# Minibinder substitutions against phage tail assembly chaperone protein (TAC)

Target, TAC: MSKTNHGTTYVVVGDDKHELRLTLKAVKGIEARFGGLAPALHEVQKLSLGATAAVIAIGSGMSTKPKDIEALEEQIFDAGLGNVAPEVLPYLLSALNPAGKSDEEVEKEAAAGNE

Starting binder: SDEVEERLEIALKLFIRALETFIEIVEEQEEEDEEAEELNEFILELIISFYISDVREILEEAAQ

Structure prediction before any mutation:
């Protein structure tokens, strides 16, 4: 049931449930690591263990130091990359196409009305 | 070979998952304006082009 409301996606790795939030910080972190959201989507779609771990780490706000990424990679490998990677795709697709997209008009109208 | 078929099946599985998610996102959109439609088309083209690229890579590696 848990829909990706406001770009939040839940990814289960073993016994751990990671909450991936669609924030500016996370988007910028993914873009810095992959050169863009589309390249990140492609790497996960190609079943890259490193890309899958990095997106989970960045999206959940956990440490992205190499040692911490490597630990997450091991957990994903043990859980089955083919089981985890498909759970990350919705997060990246939401980042590329947020519900109703966050164009300037929608944000400006909301700010003008409720700020 | 069996390895090539397995890789193609995995690529297809991920492609289908991406399409299912894309459809869900589009179905949740309330507004239908030109910018949303253009972005949807762009993202769909990305999903398809990534799948084609993956399949081409698998077949090229198998031909070596």
């Amino acid at each position: 049931m848990s829909k990706t409301n406001h770009g939040t996606t839940y990814v289960v790795v073993g016994d751990d449930k990671h909450e991936l939030r669609l924030t500016l910080k996370a988007v910028k972190g993914i873009e810095a690591r992959f050169g863009g959201l589309a390249p990140a989507l492609h790497e996960v779609q190609k079943l890259s263990l490193g890309a899958t771990a990095a997106v989970i780490a960045i999206g959940s706000g956990m440490s992205t130091k190499p040692k911490d990424i490597e630990a997450l990679e091991e957990q994903i490998f043990d859980a089955g990359l083919g089981n985890v990677a498909p759970e990350v795709l919705p997060y990246l697709l939401s980042a590329l196409n947020p519900a109703g997209k966050s164009d300037e008009e929608v944000e400006k109208e909301a700010a003008a009305g409720n700020e | 070979s069996d390895e090539v078929e397995e890789r193609l099946e995995i690529a297809l599985k991920l492609f289908i998952r991406a399409l299912e998610t894309f459809i869900e996102i589009v179905e949740e959109q309330e507004e239908e304006d030109e910018e949303a439609e253009e972005l949807n088309e762009f993202i769909l083209e990305l999903i398809i082009s990534f799948y084609i690229s993956d399949v081409r890579e698998i077949l090229e590696e198998a031909a070596q």

All structures were computed, and every binding outcome was a prediction drawn from a modelled interface rather than a measurement.

## 1. Asp54Ser

Carrying Asp54Ser, the binder was predicted to bind far better than the starting sequence. On binder helix 2, Asp54 had hydrogen-bonded to target His42. Serine instead bonded to the backbone of target Gln45 and lay against Lys46, suggesting that a small hydroxyl suited this spot. Binder Arg7, Ile10 and Lys13 also gained contacts with target Leu47, Gly82 and Pro86, respectively. This candidate became the parent sequence.

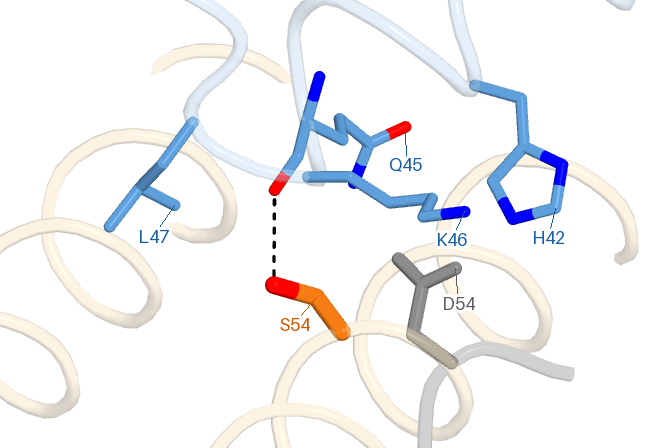
Asp54Ser, with the old side chain in gray, the new one in orange, and target His42, Gln45, Lys46 and Leu47 in blue. Each close-up shows one of several predicted models, with close polar atoms joined by dashes; a bond that most other predictions lack is treated as absent in the text.

## 2. Ser54Asn

The modelled interface after Ser54Asn was plausibly much less stable than the parent's. Asparagine kept the bond to the target's Gln45 backbone but lost the packing against Lys46, and binder Arg7 left target Leu47. Like aspartate, it may have been too large for the close fit that serine allowed. Ser54 stayed.

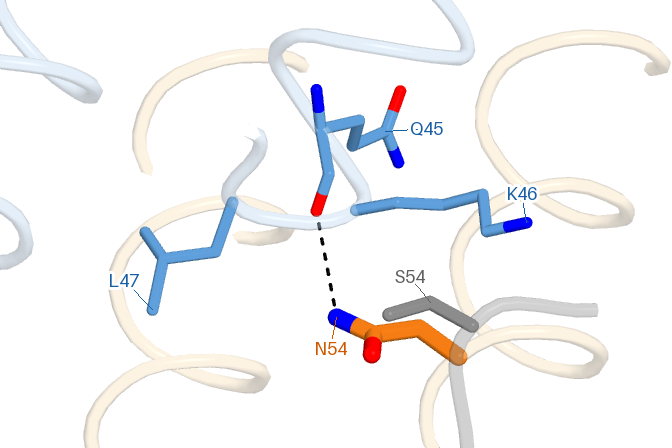
Ser54Asn beside target Gln45, Lys46 and Leu47.

## 3. Ile25Lys

Introducing Ile25Lys gave a large decline in predicted binding. On binder helix 1, isoleucine had rested against target Leu93 and Asn97, whereas lysine only grazed Ser94, Asn97 and Pro98. A flexible, charged chain was probably a poor cover for the target's leucine, and Ile25 was kept.

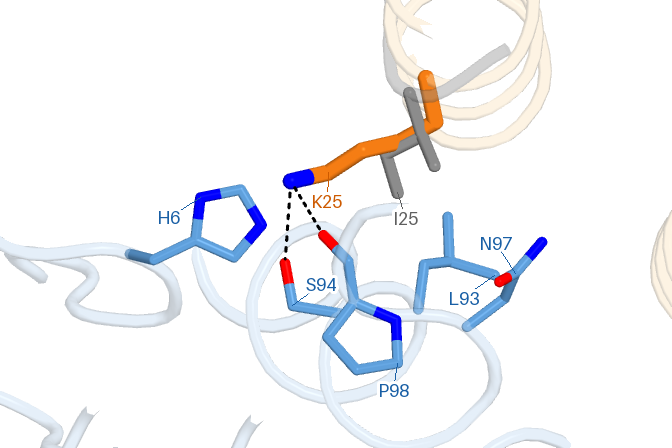
Ile25Lys with target Leu93, Ser94, Asn97 and Pro98.

## 4. Phe50Leu

With Phe50Leu, the candidate was expected to rank far below the parent sequence as a binder. The helix 2 ring had spanned target Ala38, Leu41, His42 and Gln45, while leucine reached only Leu41 and His42. The hydrogen bond from binder Ile47's backbone to target Gln45 also went, so a looser hold on Gln45 may have contributed. The substitution was dropped.

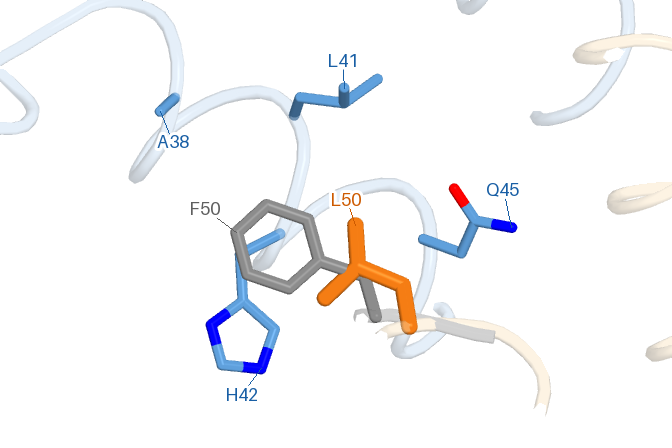
Phe50Leu with target Ala38, Leu41, His42 and Gln45.

## 5. Phe22Leu

Carrying Phe22Leu, the binder was predicted to bind far worse than the parent sequence. Phe22, on helix 1, had only brushed target Leu93, and leucine made no lasting contact. Binder Arg7, Arg17 and Ser53 lost contacts with target Leu47, Leu89 and His42, respectively, suggesting an indirect effect on how the helices sat. The parent was retained.

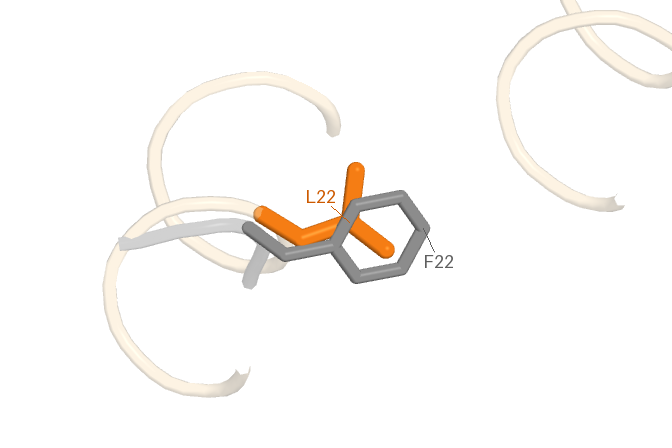
Phe22Leu, with no target residue near enough to be drawn.

## 6. Glu28Asp

After Glu28Asp, the computed interface was plausibly much less stable. Glu28, on binder helix 1, had no consistent target partner. The shorter aspartate met target Thr4, but more distant contacts disappeared, including those of binder Arg7 with target Leu47 and binder Ser54 with target Lys46. These losses may have outweighed the gains, and Glu28 stayed.

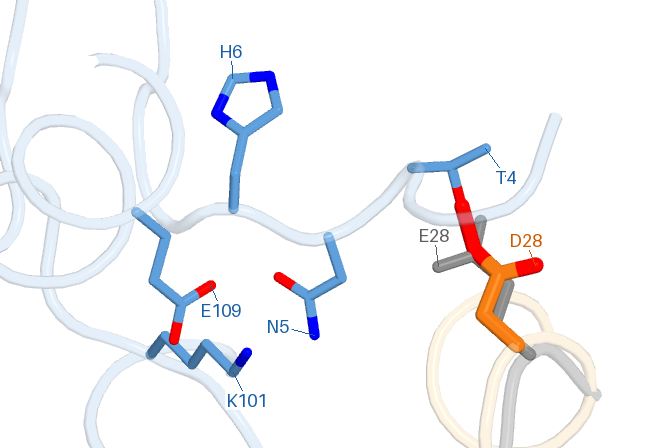
Glu28Asp near target Thr4, Asn5, His6, Lys101 and Glu109.

## 7. Arg17Lys

Introducing Arg17Lys brought a steep fall in predicted binding. Lysine preserved the charge on helix 1 and still lay against target Pro86 and Leu89, exchanging Met1 for Pro90. However, binder Arg7, Ile10 and Phe50 lost packing elsewhere. Arginine's broad, flat end may have helped seat the helix, and it was kept.

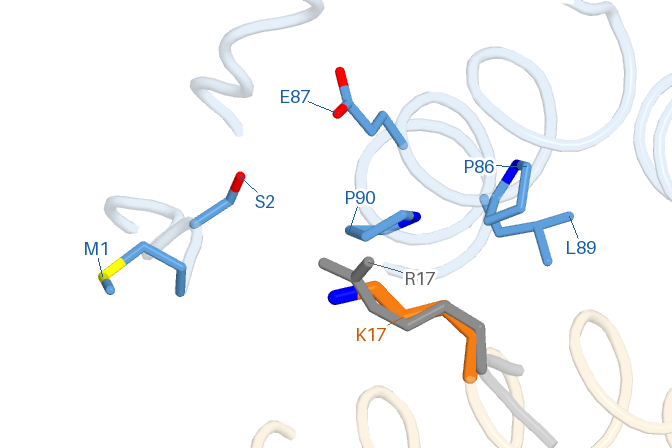
Arg17Lys with target Met1, Pro86, Leu89 and Pro90.

## 8. Ile10Leu

With Ile10Leu, the candidate likely ranked below the parent sequence in predicted binding. Isoleucine on helix 1 had touched both target Leu47 and Gly82, but leucine held only Leu47, and binder Ser54 lost its bond to target Gln45. Since the side chains are equal in size, branching probably mattered. Ile10 remained.

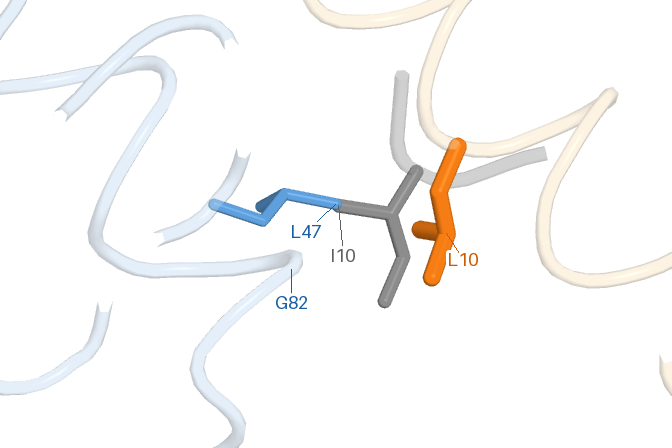
Ile10Leu beside target Leu47 and Gly82.

## 9. Leu14Tyr

Carrying Leu14Tyr, the binder was expected to bind far worse than the parent sequence. Leu14 on helix 1 had nestled among target Gln45, Leu47, Ala85, Pro86 and Leu89. The tyrosine candidate could not be placed reliably on the target, so its contacts were unknown. The ring may have been too bulky for this largely nonpolar site, and it was not adopted.

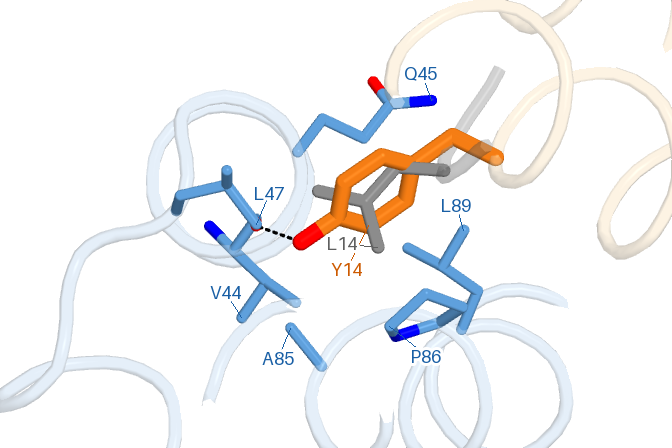
Leu14Tyr with target Gln45, Leu47, Ala85, Pro86 and Leu89.

## 10. Phe50Met

The modelled interface after Phe50Met was plausibly far less stable. Methionine kept contact with target Leu41, His42 and Gln45, and its backbone bonded to Gln45, but it missed Ala38. As with leucine, binder Ile47 lost its backbone bond to target Gln45, for which the new bond apparently did not compensate. The parent was unchanged.

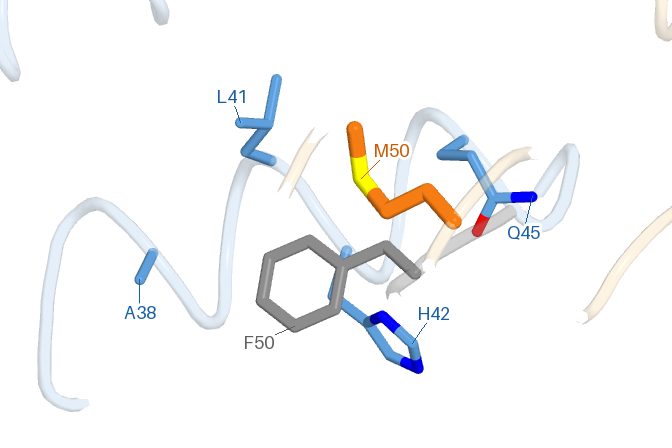
Phe50Met with target Ala38, Leu41, His42 and Gln45.

## 11. Glu28Thr

Introducing Glu28Thr produced a large drop in predicted binding. Neither side chain engaged the target steadily, although binder Arg7, Ile10 and Ser53 lost contacts farther away. Local contacts did not explain the result, and the substitution was discarded.

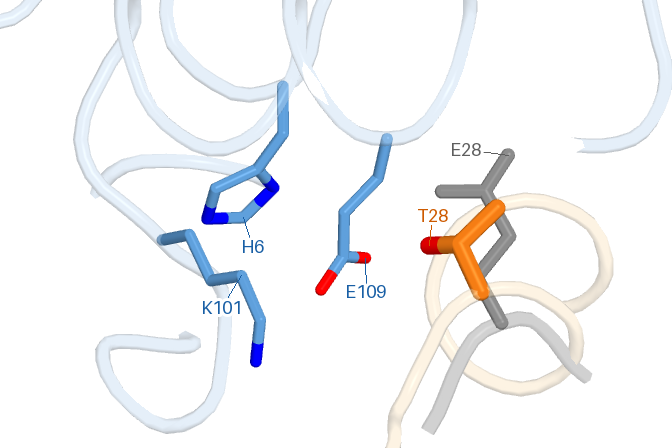
Glu28Thr near target His6, Lys101 and Glu109.

## 12. Leu39Val

With Leu39Val, the candidate was predicted to rank far below the parent sequence as a binder. Leucine on helix 2 had leaned on target Asn97, while valine met Pro98 instead, and binder Arg7 and Ser54 lost packing. Valine is shorter and less suited to helices, either of which could have mattered. Leu39 stayed.

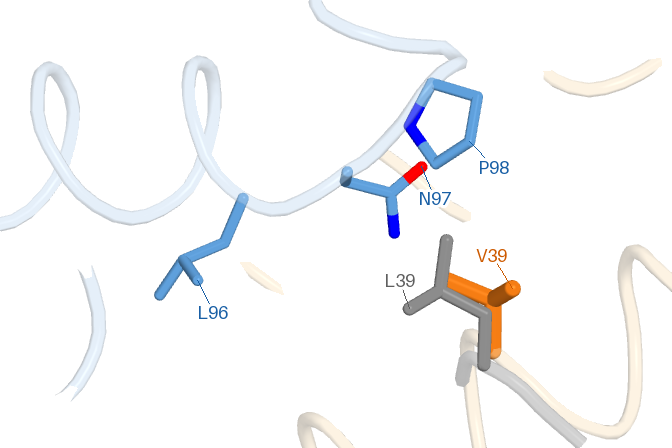
Leu39Val beside target Leu96, Asn97 and Pro98.

## 13. Phe22Met

Carrying Phe22Met, the binder was predicted to bind better than the parent sequence. Methionine lightly touched target Asn97 as well as Leu93, which the ring had brushed. Meanwhile, binder Leu14 lost target Leu47 and binder Ser53 lost target His42, so the contacts offered no clear reason for the gain. This candidate, Asp54Ser + Phe22Met, became the parent sequence.

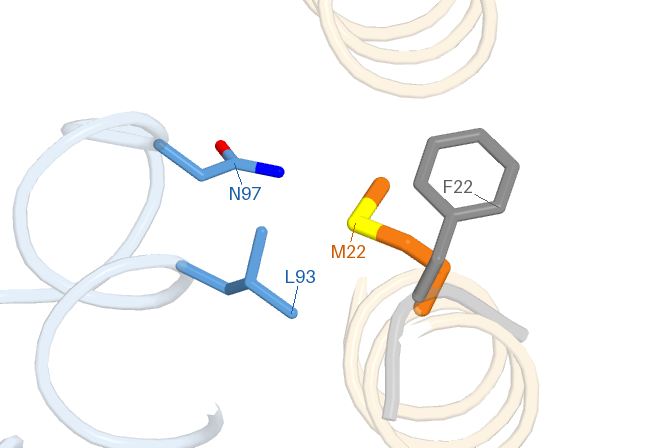
Phe22Met beside target Leu93 and Asn97.

## 14. Leu14Ala

After Leu14Ala, the computed interface was plausibly less stable. Leucine had contacted target Gln45, Ala85, Pro86 and Leu89, whereas alanine reached only Pro86. The methyl group probably left the site underfilled, at a cost that a new salt bridge from binder Arg17 to target Glu87 did not recover. Leu14 was kept.

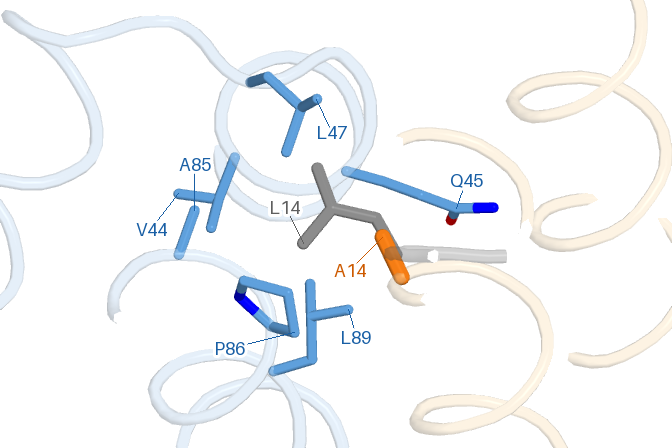
Leu14Ala with target Gln45, Ala85, Pro86 and Leu89.

## 15. Ile43Val

Introducing Ile43Val caused a sharp decline in predicted binding. Isoleucine on helix 2 had packed against target Leu96 and Asn97, but valine merely skimmed these and Leu93. Binder Ser54 also lost its hold on target Gln45 and Lys46. Isoleucine's extra carbon seemed necessary for close packing, and Ile43 remained.

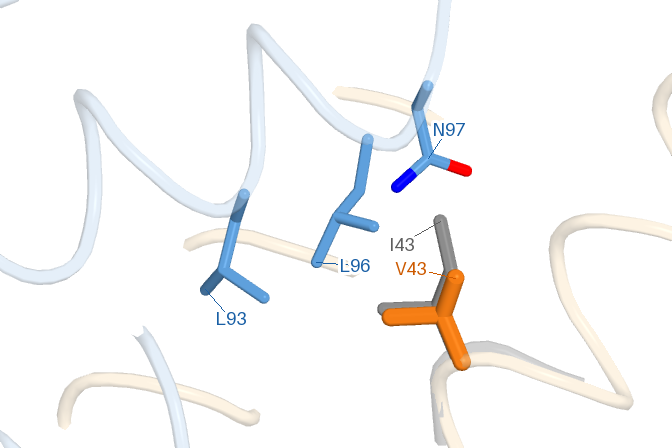
Ile43Val with target Leu93, Leu96 and Asn97.

## 16. Phe50Gln

With Phe50Gln, the candidate likely ranked far below the parent sequence in computed binding. Glutamine lay against target His42 and Gln45 but gave up Ala38 and Leu41, and binder Ile47 and Ser54 lost their bonds to target Gln45. The amide apparently sacrificed nonpolar packing without forming hydrogen bonds in return. It was not carried forward.

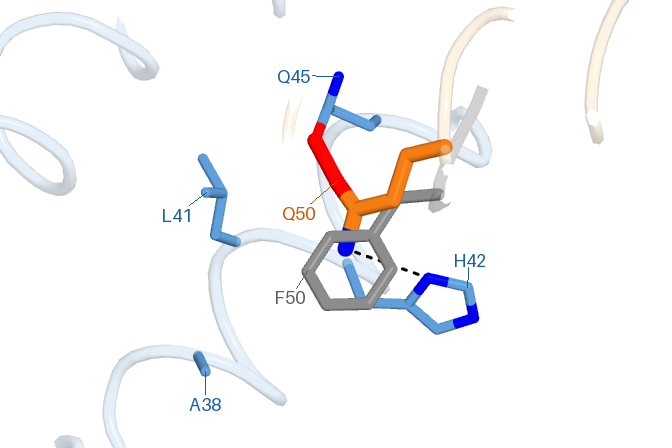
Phe50Gln with target Ala38, Leu41, His42 and Gln45.

## 17. Phe50Asn

Carrying Phe50Asn, the binder was predicted to bind better than the parent sequence. Asparagine also gave up target Ala38 and Leu41, but it both packed against and hydrogen-bonded to His42 and Gln45. Unlike leucine, methionine and glutamine, it preserved binder Ile47's backbone bond. Its shorter chain probably placed the amide where glutamine could not. The parent sequence became Asp54Ser + Phe22Met + Phe50Asn.

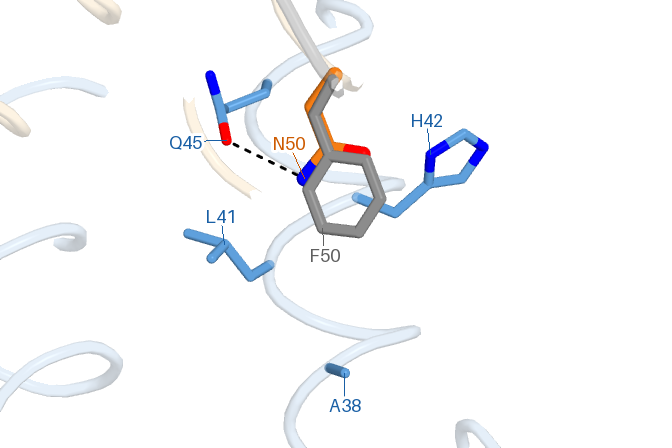
Phe50Asn with target Ala38, Leu41, His42 and Gln45.

## 18. Glu28Ile

The modelled interface after Glu28Ile was plausibly about as stable as before. Neither residue had a lasting target contact, though binder Ile43 slipped off target Asn97. The contacts did not show why isoleucine was tolerated when aspartate and threonine, tested on an earlier parent, were not. Glu28 stayed.

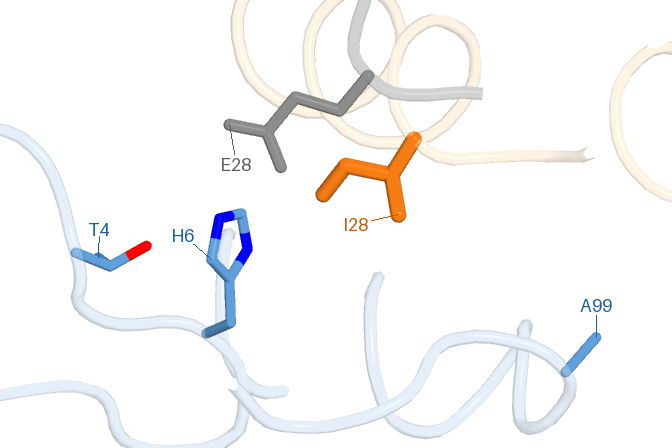
Glu28Ile near target Thr4, His6 and Ala99.

## 19. Met22Glu

Introducing Met22Glu gave no clear shift in predicted binding. In this parent, methionine packed against target Leu93, while glutamate only grazed Leu93 and Asn97. Close nonpolar contact here therefore seemed dispensable. The parent sequence kept Met22.

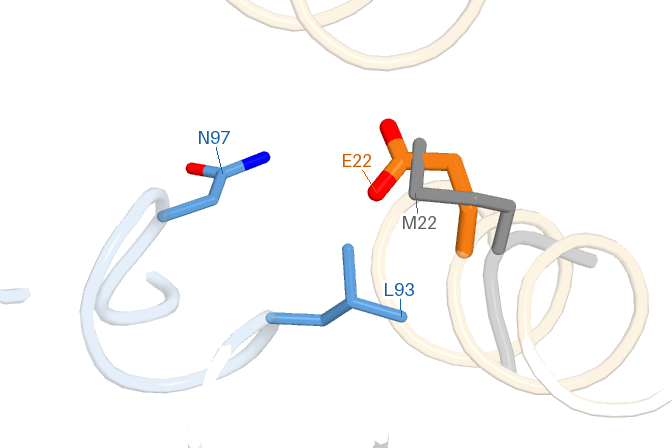
Met22Glu beside target Leu93 and Asn97.

## Resulting design

The best candidate was Phe22Met + Phe50Asn + Asp54Ser, which had a confidently modelled interface and was predicted to bind far better than the starting binder.

Final binder: SDEVEERLEIALKLFIRALETMIEIVEEQEEEDEEAEELNEFILELIISNYISSVREILEEAAQ

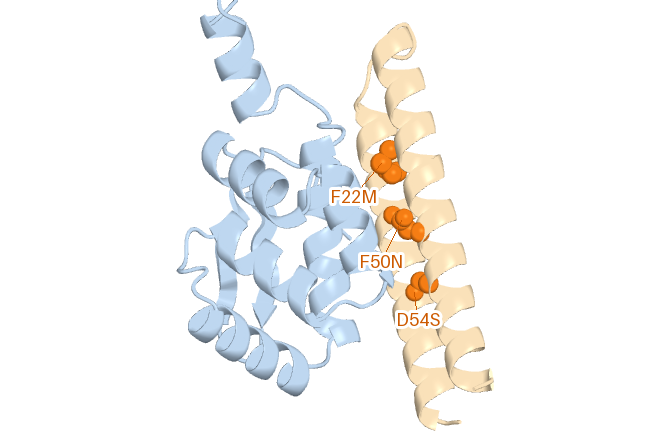
The final complex, with the target in pale blue, the binder in pale orange and the substituted side chains as orange spheres.

## What TAC wanted from a binder

Around target His42, Gln45 and Lys46, the predictions favored short, neutral hydrogen-bonding side chains: asparagine at binder position 50 and serine at 54. Binder Ile47's backbone bond to target Gln45 and binder Glu57's salt bridge to target Lys46 completed this patch.

Along the target's nonpolar surface, they favored closely fitted aliphatic residues, namely binder Ile10 and Leu14 near target Leu47 and Pro86, and binder Ile25, Leu39 and Ile43 around target Leu93 to Asn97. Arginine was preferred to lysine at binder position 17. Binder Gln29 and Asn40 hydrogen-bonded to target Asn97 but were never varied.

The predictions disfavored a much larger or smaller residue at binder position 14, lysine at 25, valine at 39 or 43, and leucine, methionine or glutamine at 50. Positions with little target contact also needed care, since leucine at 22 and aspartate or threonine at 28 each carried a large predicted cost.